Scientist: This site on the methylated-DNA--protein-cysteine methyltransferase of a Christensenellaceae bacterium mixes greasy side chains from a helix and nearby strands with charged ones. How does a small helical binder cover the first kind without leaving the second short of water or partners?

The target is: MSVDNLLITESPVGNILITAEEGFIIELDFVQNNYNCEHTKKLNKIGGQYEQPVLKQAHEWLYNYFEGKVQEIPPIKLQGTDFRMMVWELIKEIPYGKTKSYGELAKILAKRRGSAMSARAVGGAAGKNPIAIIVPCHRLVGANGKLVGFGGGIEKKRILLEIEREYSGR

The starting minibinder, of 86 residues, is: SSARELWRESLKRMRKFAEENKSNSPEMRILRTLLKKLEERGREYMGDDKELRELIIDVAEVTLAWVPPNKDLAEFLKEAIKELRQ

In silico complex, binder last:
Amino acid sequence: MSVDNLLITESPVGNILITAEEGFIIELDFVQNNYNCEHTKKLNKIGGQYEQPVLKQAHEWLYNYFEGKVQEIPPIKLQGTDFRMMVWELIKEIPYGKTKSYGELAKILAKRRGSAMSARAVGGAAGKNPIAIIVPCHRLVGANGKLVGFGGGIEKKRILLEIEREYSGR
Amino acid sequence: SSARELWRESLKRMRKFAEENKSNSPEMRILRTLLKKLEERGREYMGDDKELRELIIDVAEVTLAWVPPNKDLAEFLKEAIKELRQ
């Protein structure tokens, strides 16, 4: 098992864990606990927070994201089934401040694969997204814009969408 | 030294906990990173008892705060911190 370098950072949606391997971000996920700033500093020191420059890039990207600045994503590496990879690539195409429904993505995938595709299957793949925010699965919504499922919880999804709406729509 | 013994026992117990809990949760990813760093830096500090003790204490505190471990590992880590701070 290869050693990951990691960084914990605060954000408007809580603490975020970022991990990197071989110059690529491989995970961005939400962690529920942090009660002590000194323990966070110790964790980041032990985790080698800037031993891989891509962690600094991701930290800066994330800071700018919450400030409404749309920037090129840092280097990421996604790994999953062929189906999951197709879903994640389509999710990456959803523009900042916009949303698509699970049904809309399912229709696009059905056309590309030549076979029927369910919104439920798309939702399952989206839920396996290993790099939250950068691969913007929070921009997938249910019918009529209903918020359905998010690895970090619906409240975080709502906040991310509200931030994007504020900075993109006047 | 007691630091070396606690280092070896910490690795053993953290490895056992990781083997018993194979989830990909963020907490377990933190544990696996801490475990590897404990091993690598502990080997580097083997001739420096102060640095080794500080490493074990820091890893134990962070593990207790961020992971958190099962009862057996938690009790061990708390006792290790007490012993190393004497």
């Amino acid at each position: 098992m290869s050693v990951d370098n990691l960084l914990i950072t605060e954000s408007p949606v809580g603490n975020i864990l970022i991990t990197a391997e071989e110059g690529f971000i491989i995970e961005l996920d939400f962690v529920q606990n942090n009660y002590n700033c000194e323990h966070t500093k110790k964790l980041n020191k032990i985790g080698g927070q800037y031993e891989q420059p891509v962690l600094k890039q991701a930290h800066e990207w994330l800071y700018n994201y919450f400030e409404g600045k749309v920037q090129e994503i840092p280097p990421i590496k996604l790994q999953g089934t062929d189906f999951r990879m197709m879903v994640w690539e389509l999710i990456k195409e959803i523009p900042y401040g916009k949303t698509k429904s699970y049904g809309e993505l399912a229709k696009i995938l059905a056309k590309r694969r030549g076979s029927a595709m369910s919104a439920r299957a798309v939702g399952g793949a989206a839920g396996k997204n290993p790099i939250a925010i950068i691969v913007p699965c929070h921009r997938l919504v249910g019918a009529n814009g209903k918020l359905v499922g998010f690895g970090g919880g619906i409240e975080k999804k709502r906040i991310l969408l509200e931030i994007e709406r504020e900075y993109s729509g006047r | 030294s007691s630091a070396r013994e606690l280092w070896r026992e910490s690795l053993k117990r953290m490895r056992k906990f990781a083997e018993e809990n194979k989830s990909n949760s963020p907490e377990m990813r933190i544990l696996r990173t801490l475990l590897k760093k404990l091993e690598e830096r502990g080997r580097e500090y083997m001739g420096d008892d102060k640095e080794l003790r500080e490493l074990i204490i820091d890893v134990a505190e962070v593990t207790l705060a961020w992971v958190p471990p099962n009862k057996d590992l938690a009790e061990f880590l708390k006792e290790a911190i007490k012993e190393l701070r004497q």

Colleague: It lays its second and third helices across the site. All structures and outcomes here are computed, with each effect judged from a modelled interface rather than measured.

Scientist: Each mutant is compared with the parent, the best design so far. What does K36S do?

Colleague: It ranks better and becomes the parent. The binder's Lys36 rests against target Val3, while serine makes no lasting contact. Shedding a long, flexible side chain may ease the fit, though the contacts don't establish that.

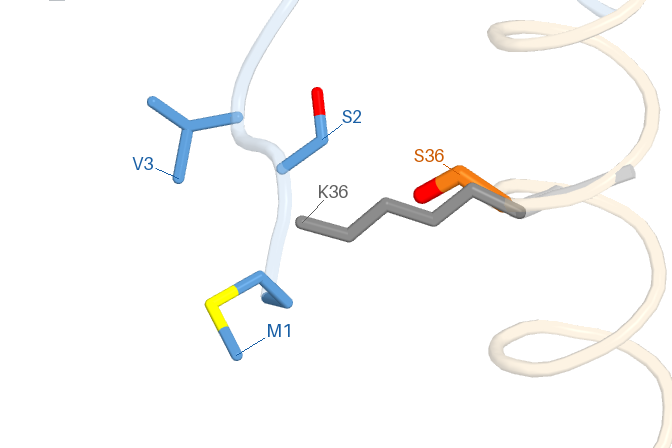
K36S beside target Met1, Ser2 and Val3, with the old side chain gray, the new one orange and target residues blue. Only one of the repeated predictions is pictured each time, with dashes for its possible hydrogen bonds; the discussion ignores those that don't recur across predictions.

Scientist: And L34G, on the same helix?

Colleague: That is a large predicted loss. Binder Leu34 nestles against target Leu43 and Ile46, whereas glycine only grazes Ile46, and neighbouring contacts rearrange. Glycine probably leaves a hydrophobic gap and may also loosen the helix.

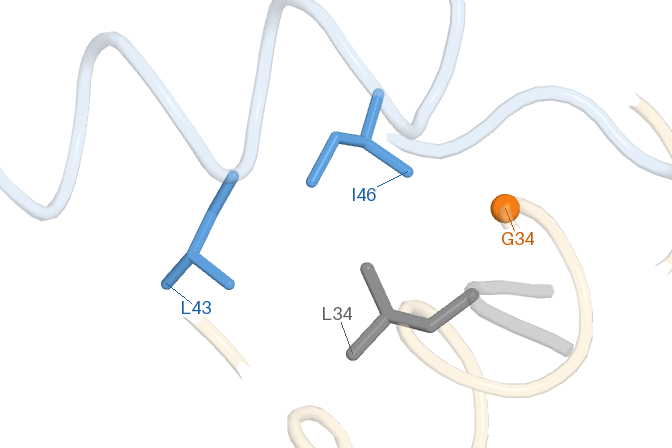
L34G with target Leu43 and Ile46.

Scientist: What about S36E?

Colleague: It is predicted to be tolerated, with no gain, so serine stays. Glutamate just brushes target Ser2 and Val3. Since it is fairly long too, length alone seems not to explain why lysine fares worse here.

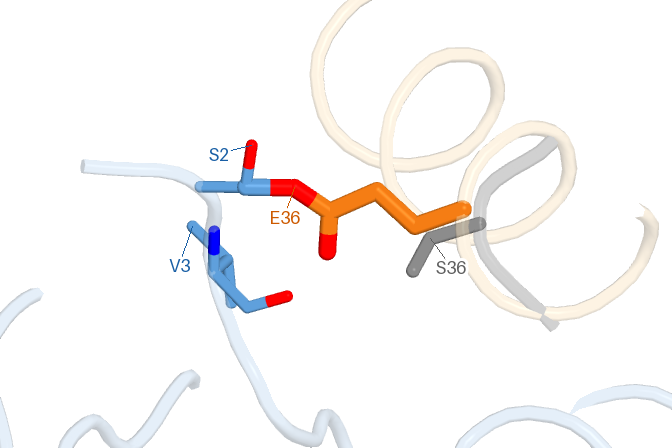
S36E with target Ser2 and Val3.

Scientist: How does L34N compare?

Colleague: It ranks worse, though less severely than glycine. Asparagine still meets target Ile46 but loses Leu43, and binder Arg41 loses its polar links to the target. An amide is close to leucine in size, so both substitutions suggest that this spot favors hydrocarbon bulk.

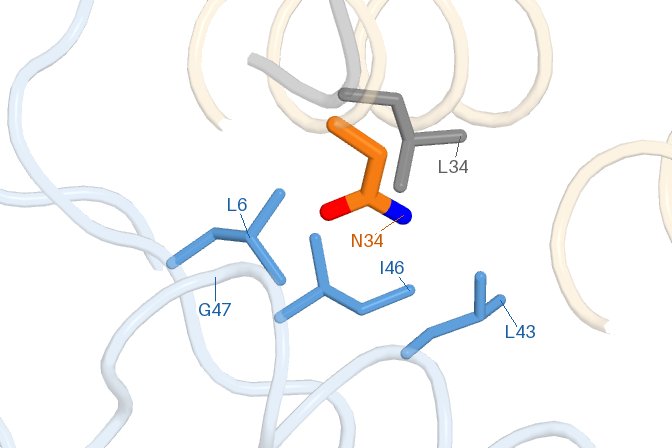
L34N with target Leu6, Leu43, Ile46 and Gly47.

Scientist: Further along that helix, R41V?

Colleague: It is predicted to weaken binding. Binder Arg41 lies against target Ile46, hydrogen-bonds to its backbone and forms a salt bridge with Glu51. Valine keeps none of this, presumably being too short and lacking a polar tip. Binder Leu34 also slips off target Leu43.

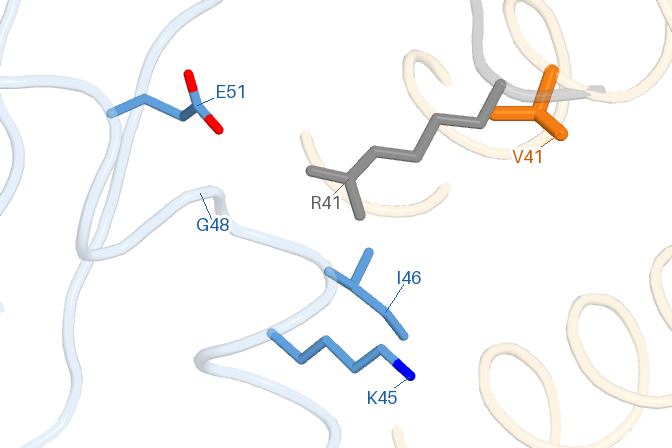
R41V with target Lys45, Ile46, Gly48 and Glu51.

Scientist: What happens with N24E, in the loop before the second helix?

Colleague: The ranking is essentially unchanged. Neither side chain holds on to the target. Binder Glu27 picks up a hydrogen bond to the backbone of target Gln32, without evident benefit.

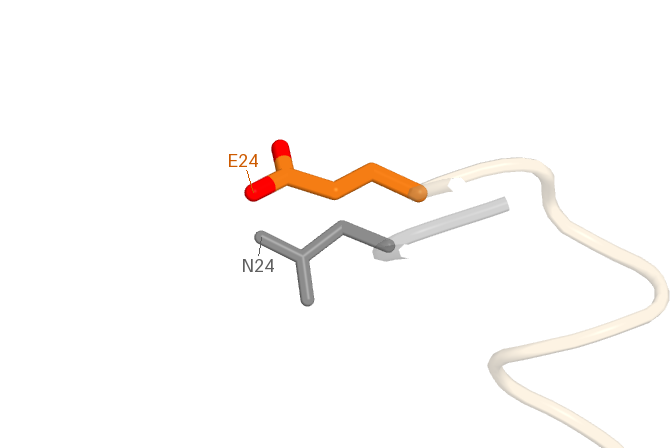
N24E, with no target residue near enough to draw.

Scientist: And N24S?

Colleague: Also neutral in the predictions, so asparagine remains. Serine skims target Glu27, and binder Arg29 gains contact with target Leu17. This loop position appears indifferent among the polar residues tried.

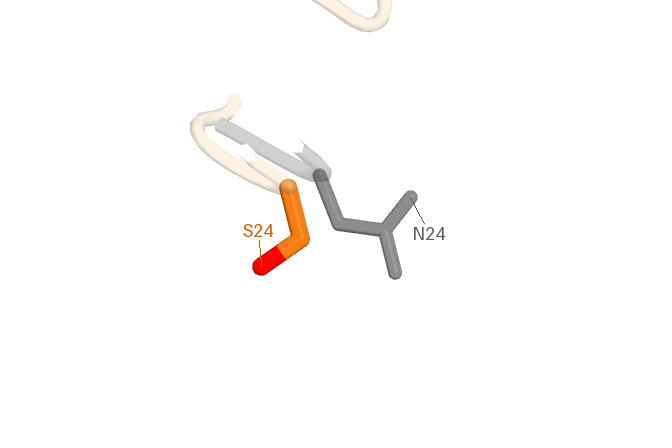
N24S, with no target residue near enough to draw.

Scientist: What does K37M do?

Colleague: It is predicted to be very damaging. Binder Lys37 leans on target Ile46 and pairs with Glu51. Methionine touches Ile46 and Gly47 but cannot form the salt bridge, and binder Arg41 no longer rests on Ile46. Despite new contacts elsewhere, the likely lesson is that lysine's charged tip matters.

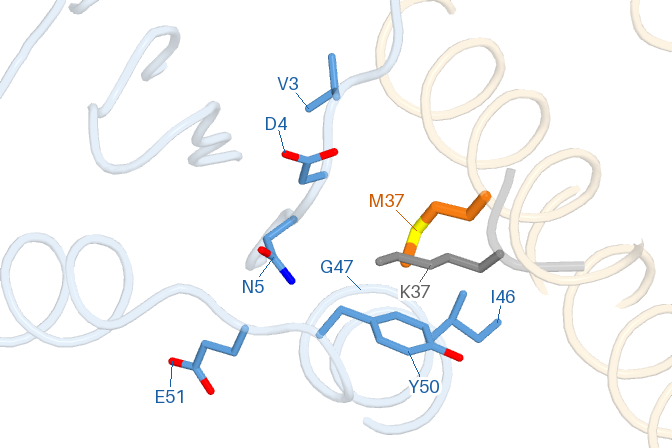
K37M with target Val3, Asp4, Asn5, Ile46, Gly47, Tyr50 and Glu51.

Scientist: How about E27I+E40Y+D58W together?

Colleague: That mutant ranks far worse, and no reliable binding arrangement emerges. In the parent, binder Glu27 only grazes target Val31 and Gln32, Glu40 has no regular partner, and Asp58 forms a salt bridge with target Lys42. Losing that pair for a bulky ring could hurt, but no single change can be blamed.

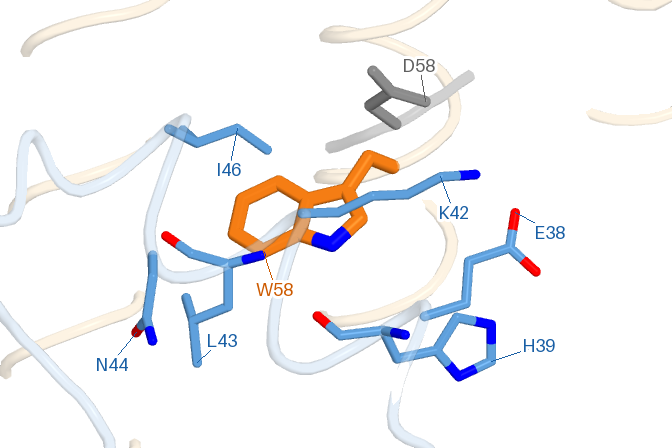
D58W, laid onto the parent's pose, with target Glu38, His39, Lys42, Leu43, Asn44 and Ile46.

Scientist: And T33V?

Colleague: A predicted gain, and it is carried forward. Both threonine and valine sit against target Leu6. Valine keeps the branched shape but swaps a hydroxyl for a methyl, which plausibly suits that greasy neighbour. Binder Glu27 also bonds to the backbone of target Gln32, but that bond appears in neutral and losing mutants too.

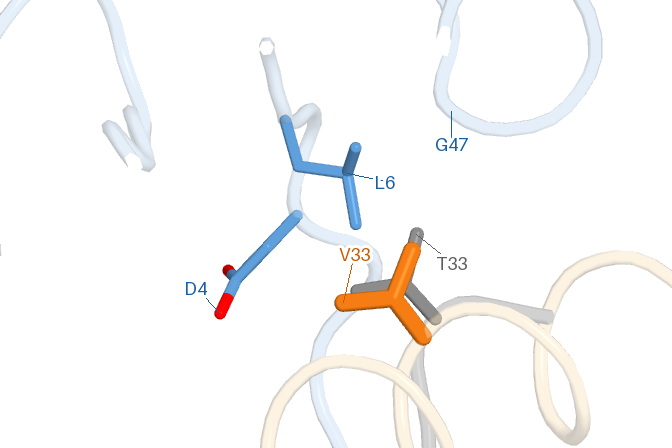
T33V with target Asp4, Leu6 and Gly47.

Scientist: What comes of L35I+W66F+D72E?

Colleague: The combination is predicted to strengthen binding and becomes the parent. Binder positions 35 and 72 stay off the interface. Phe66, on the third helix, keeps tryptophan's contacts with target Ile8, Thr40 and Leu43, gives up Val31, and adds Tyr35 and His39. Binder Lys37 trades its salt bridge with target Glu51 for a hydrogen bond to Asn5, so that particular pairing seems dispensable. The smaller ring may fit better, but the credit belongs to the set.

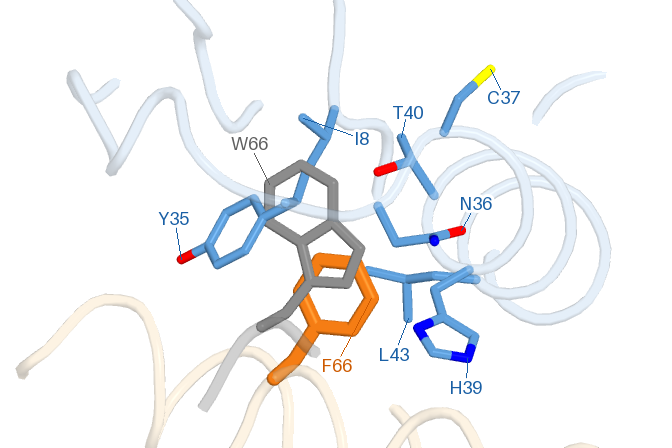
W66F with target Ile8, Tyr35, Asn36, Cys37, His39, Thr40 and Leu43.

Scientist: Back in the binder's loop, K22G?

Colleague: It ranks about level and is not kept. Neither lysine nor glycine engages the target. A hydrogen bond from binder Glu27 to target Gln32 disappears at no apparent cost.

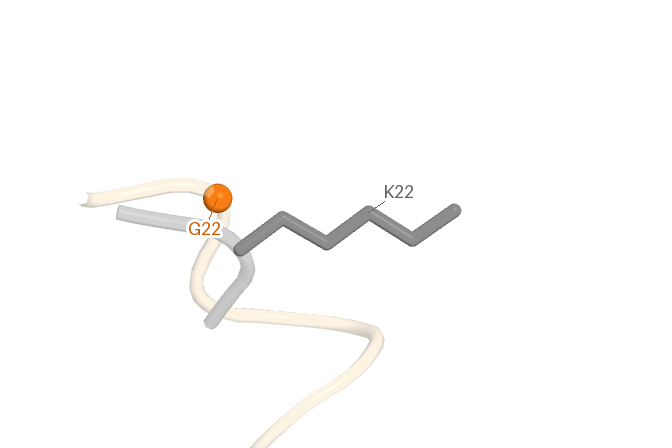
K22G, with no target residue near enough to draw.

Scientist: And I56V, in the third helix?

Colleague: It is predicted to be advantageous, giving a new parent. Neither residue contacts the target consistently, and the same Glu27 bond is lost, so the contacts don't explain the gain. An adjustment within the binder is one possibility.

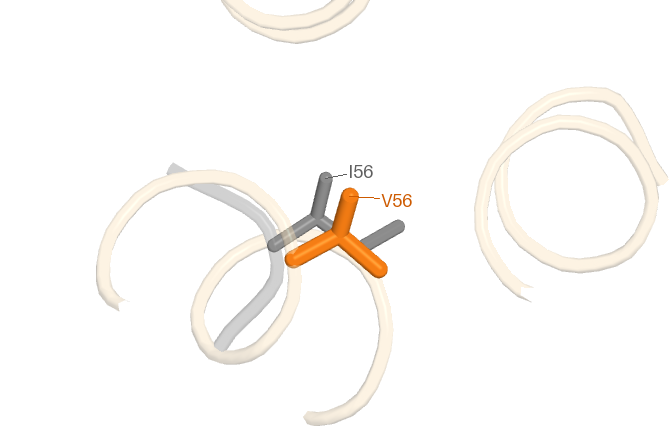
I56V, with no target residue near enough to draw.

Scientist: What about K37E+A65S+F66K?

Colleague: The predicted loss is large, and the binder's placement becomes uncertain. In the parent, binder Lys37 hydrogen-bonds to target Ser2, Asn5 and the Asp4 backbone, Ala65 touches His39, and Phe66 sits among Ile8, Leu43 and their neighbours. Glutamate cannot donate those bonds, and lysine brings charge to a largely nonpolar patch. Either could be costly, but their effects can't be separated from each other or from serine's.

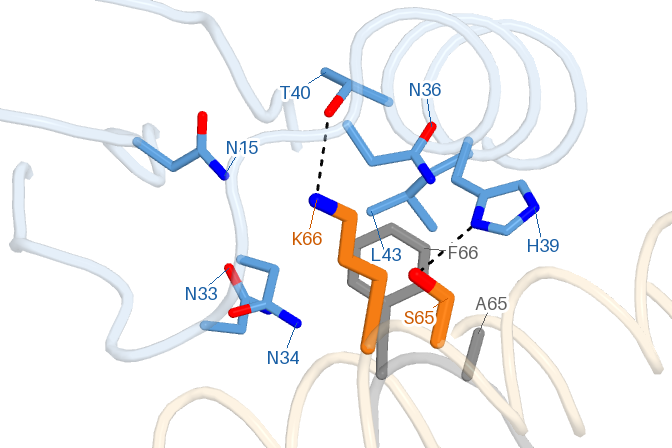
F66K and A65S with target Asn15, Asn33, Asn34, Asn36, His39, Thr40 and Leu43.

Scientist: And V33A?

Colleague: It ranks worse, so valine stays. Binder Val33 now covers target Asp4, Asn5 and Leu6, while alanine scarcely reaches Leu6. Nearby contacts go too, including binder Ile30 with Leu6 and Lys37 with Asn5. Taken with threonine, this suggests the position needs both bulk and a nonpolar surface.

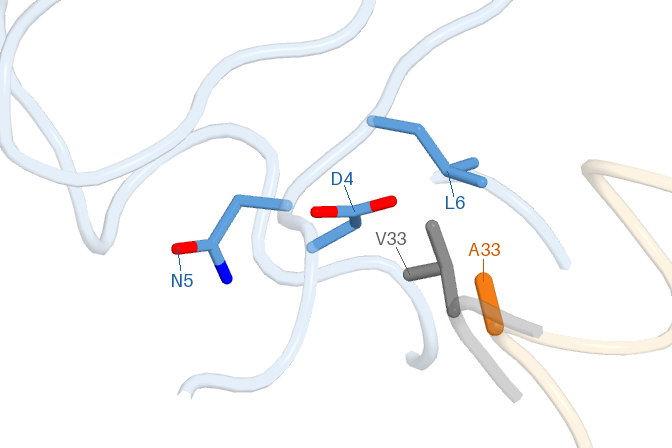
V33A with target Asp4, Asn5 and Leu6.

Scientist: So which design is best overall?

Colleague: The one carrying T33V+L35I+K36S+I56V+W66F+D72E. It ranks far better than the start, and its interface is predicted with confidence.

Its sequence is: SSARELWRESLKRMRKFAEENKSNSPEMRILRVLISKLEERGREYMGDDKELRELVIDVAEVTLAFVPPNKELAEFLKEAIKELRQ

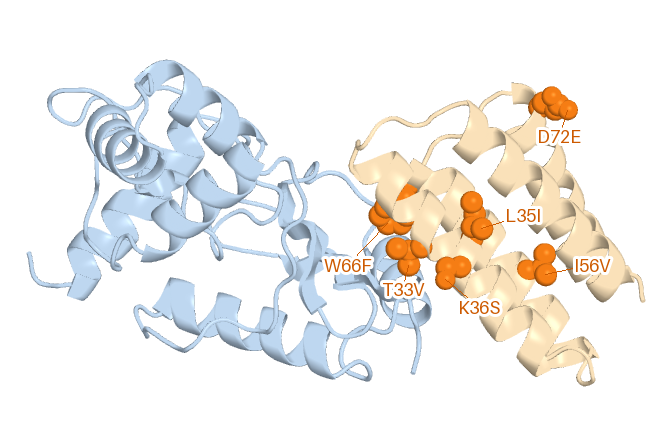
The final complex, with the target pale blue, the binder pale orange and side chains that differ from the start as orange spheres.

Scientist: What does this target want from a binder?

Colleague: The predictions favor a nonpolar centre over target Leu6, Ile8, Leu17, Leu43 and Ile46. On the binder, that means valine at 33 and leucine at 34, supported by Ile30, Val59 and Val62, which were never varied, and an aromatic ring at 66, where phenylalanine belongs to a winning set.

Around that centre they favor matched polar groups. Binder Lys37 donates hydrogen bonds near the target's N-terminus, where binder Ser36 and Glu40 also end up bonding to Asp4 and Ser2. Binder Arg29 pairs with target Glu27 and Asp29, and binder Asp58 and Glu61 with target Lys42, though none of these bridges is tested alone. Arginine is preferred to valine at binder position 41, although it is not among the final contacts, while loop positions 22 and 24 look permissive.

The predictions argue against smaller or polar side chains at 33 and 34, against removing the positive charge at 37 and, less certainly, against burying a charge at 66 or putting a bulky ring in place of Asp58.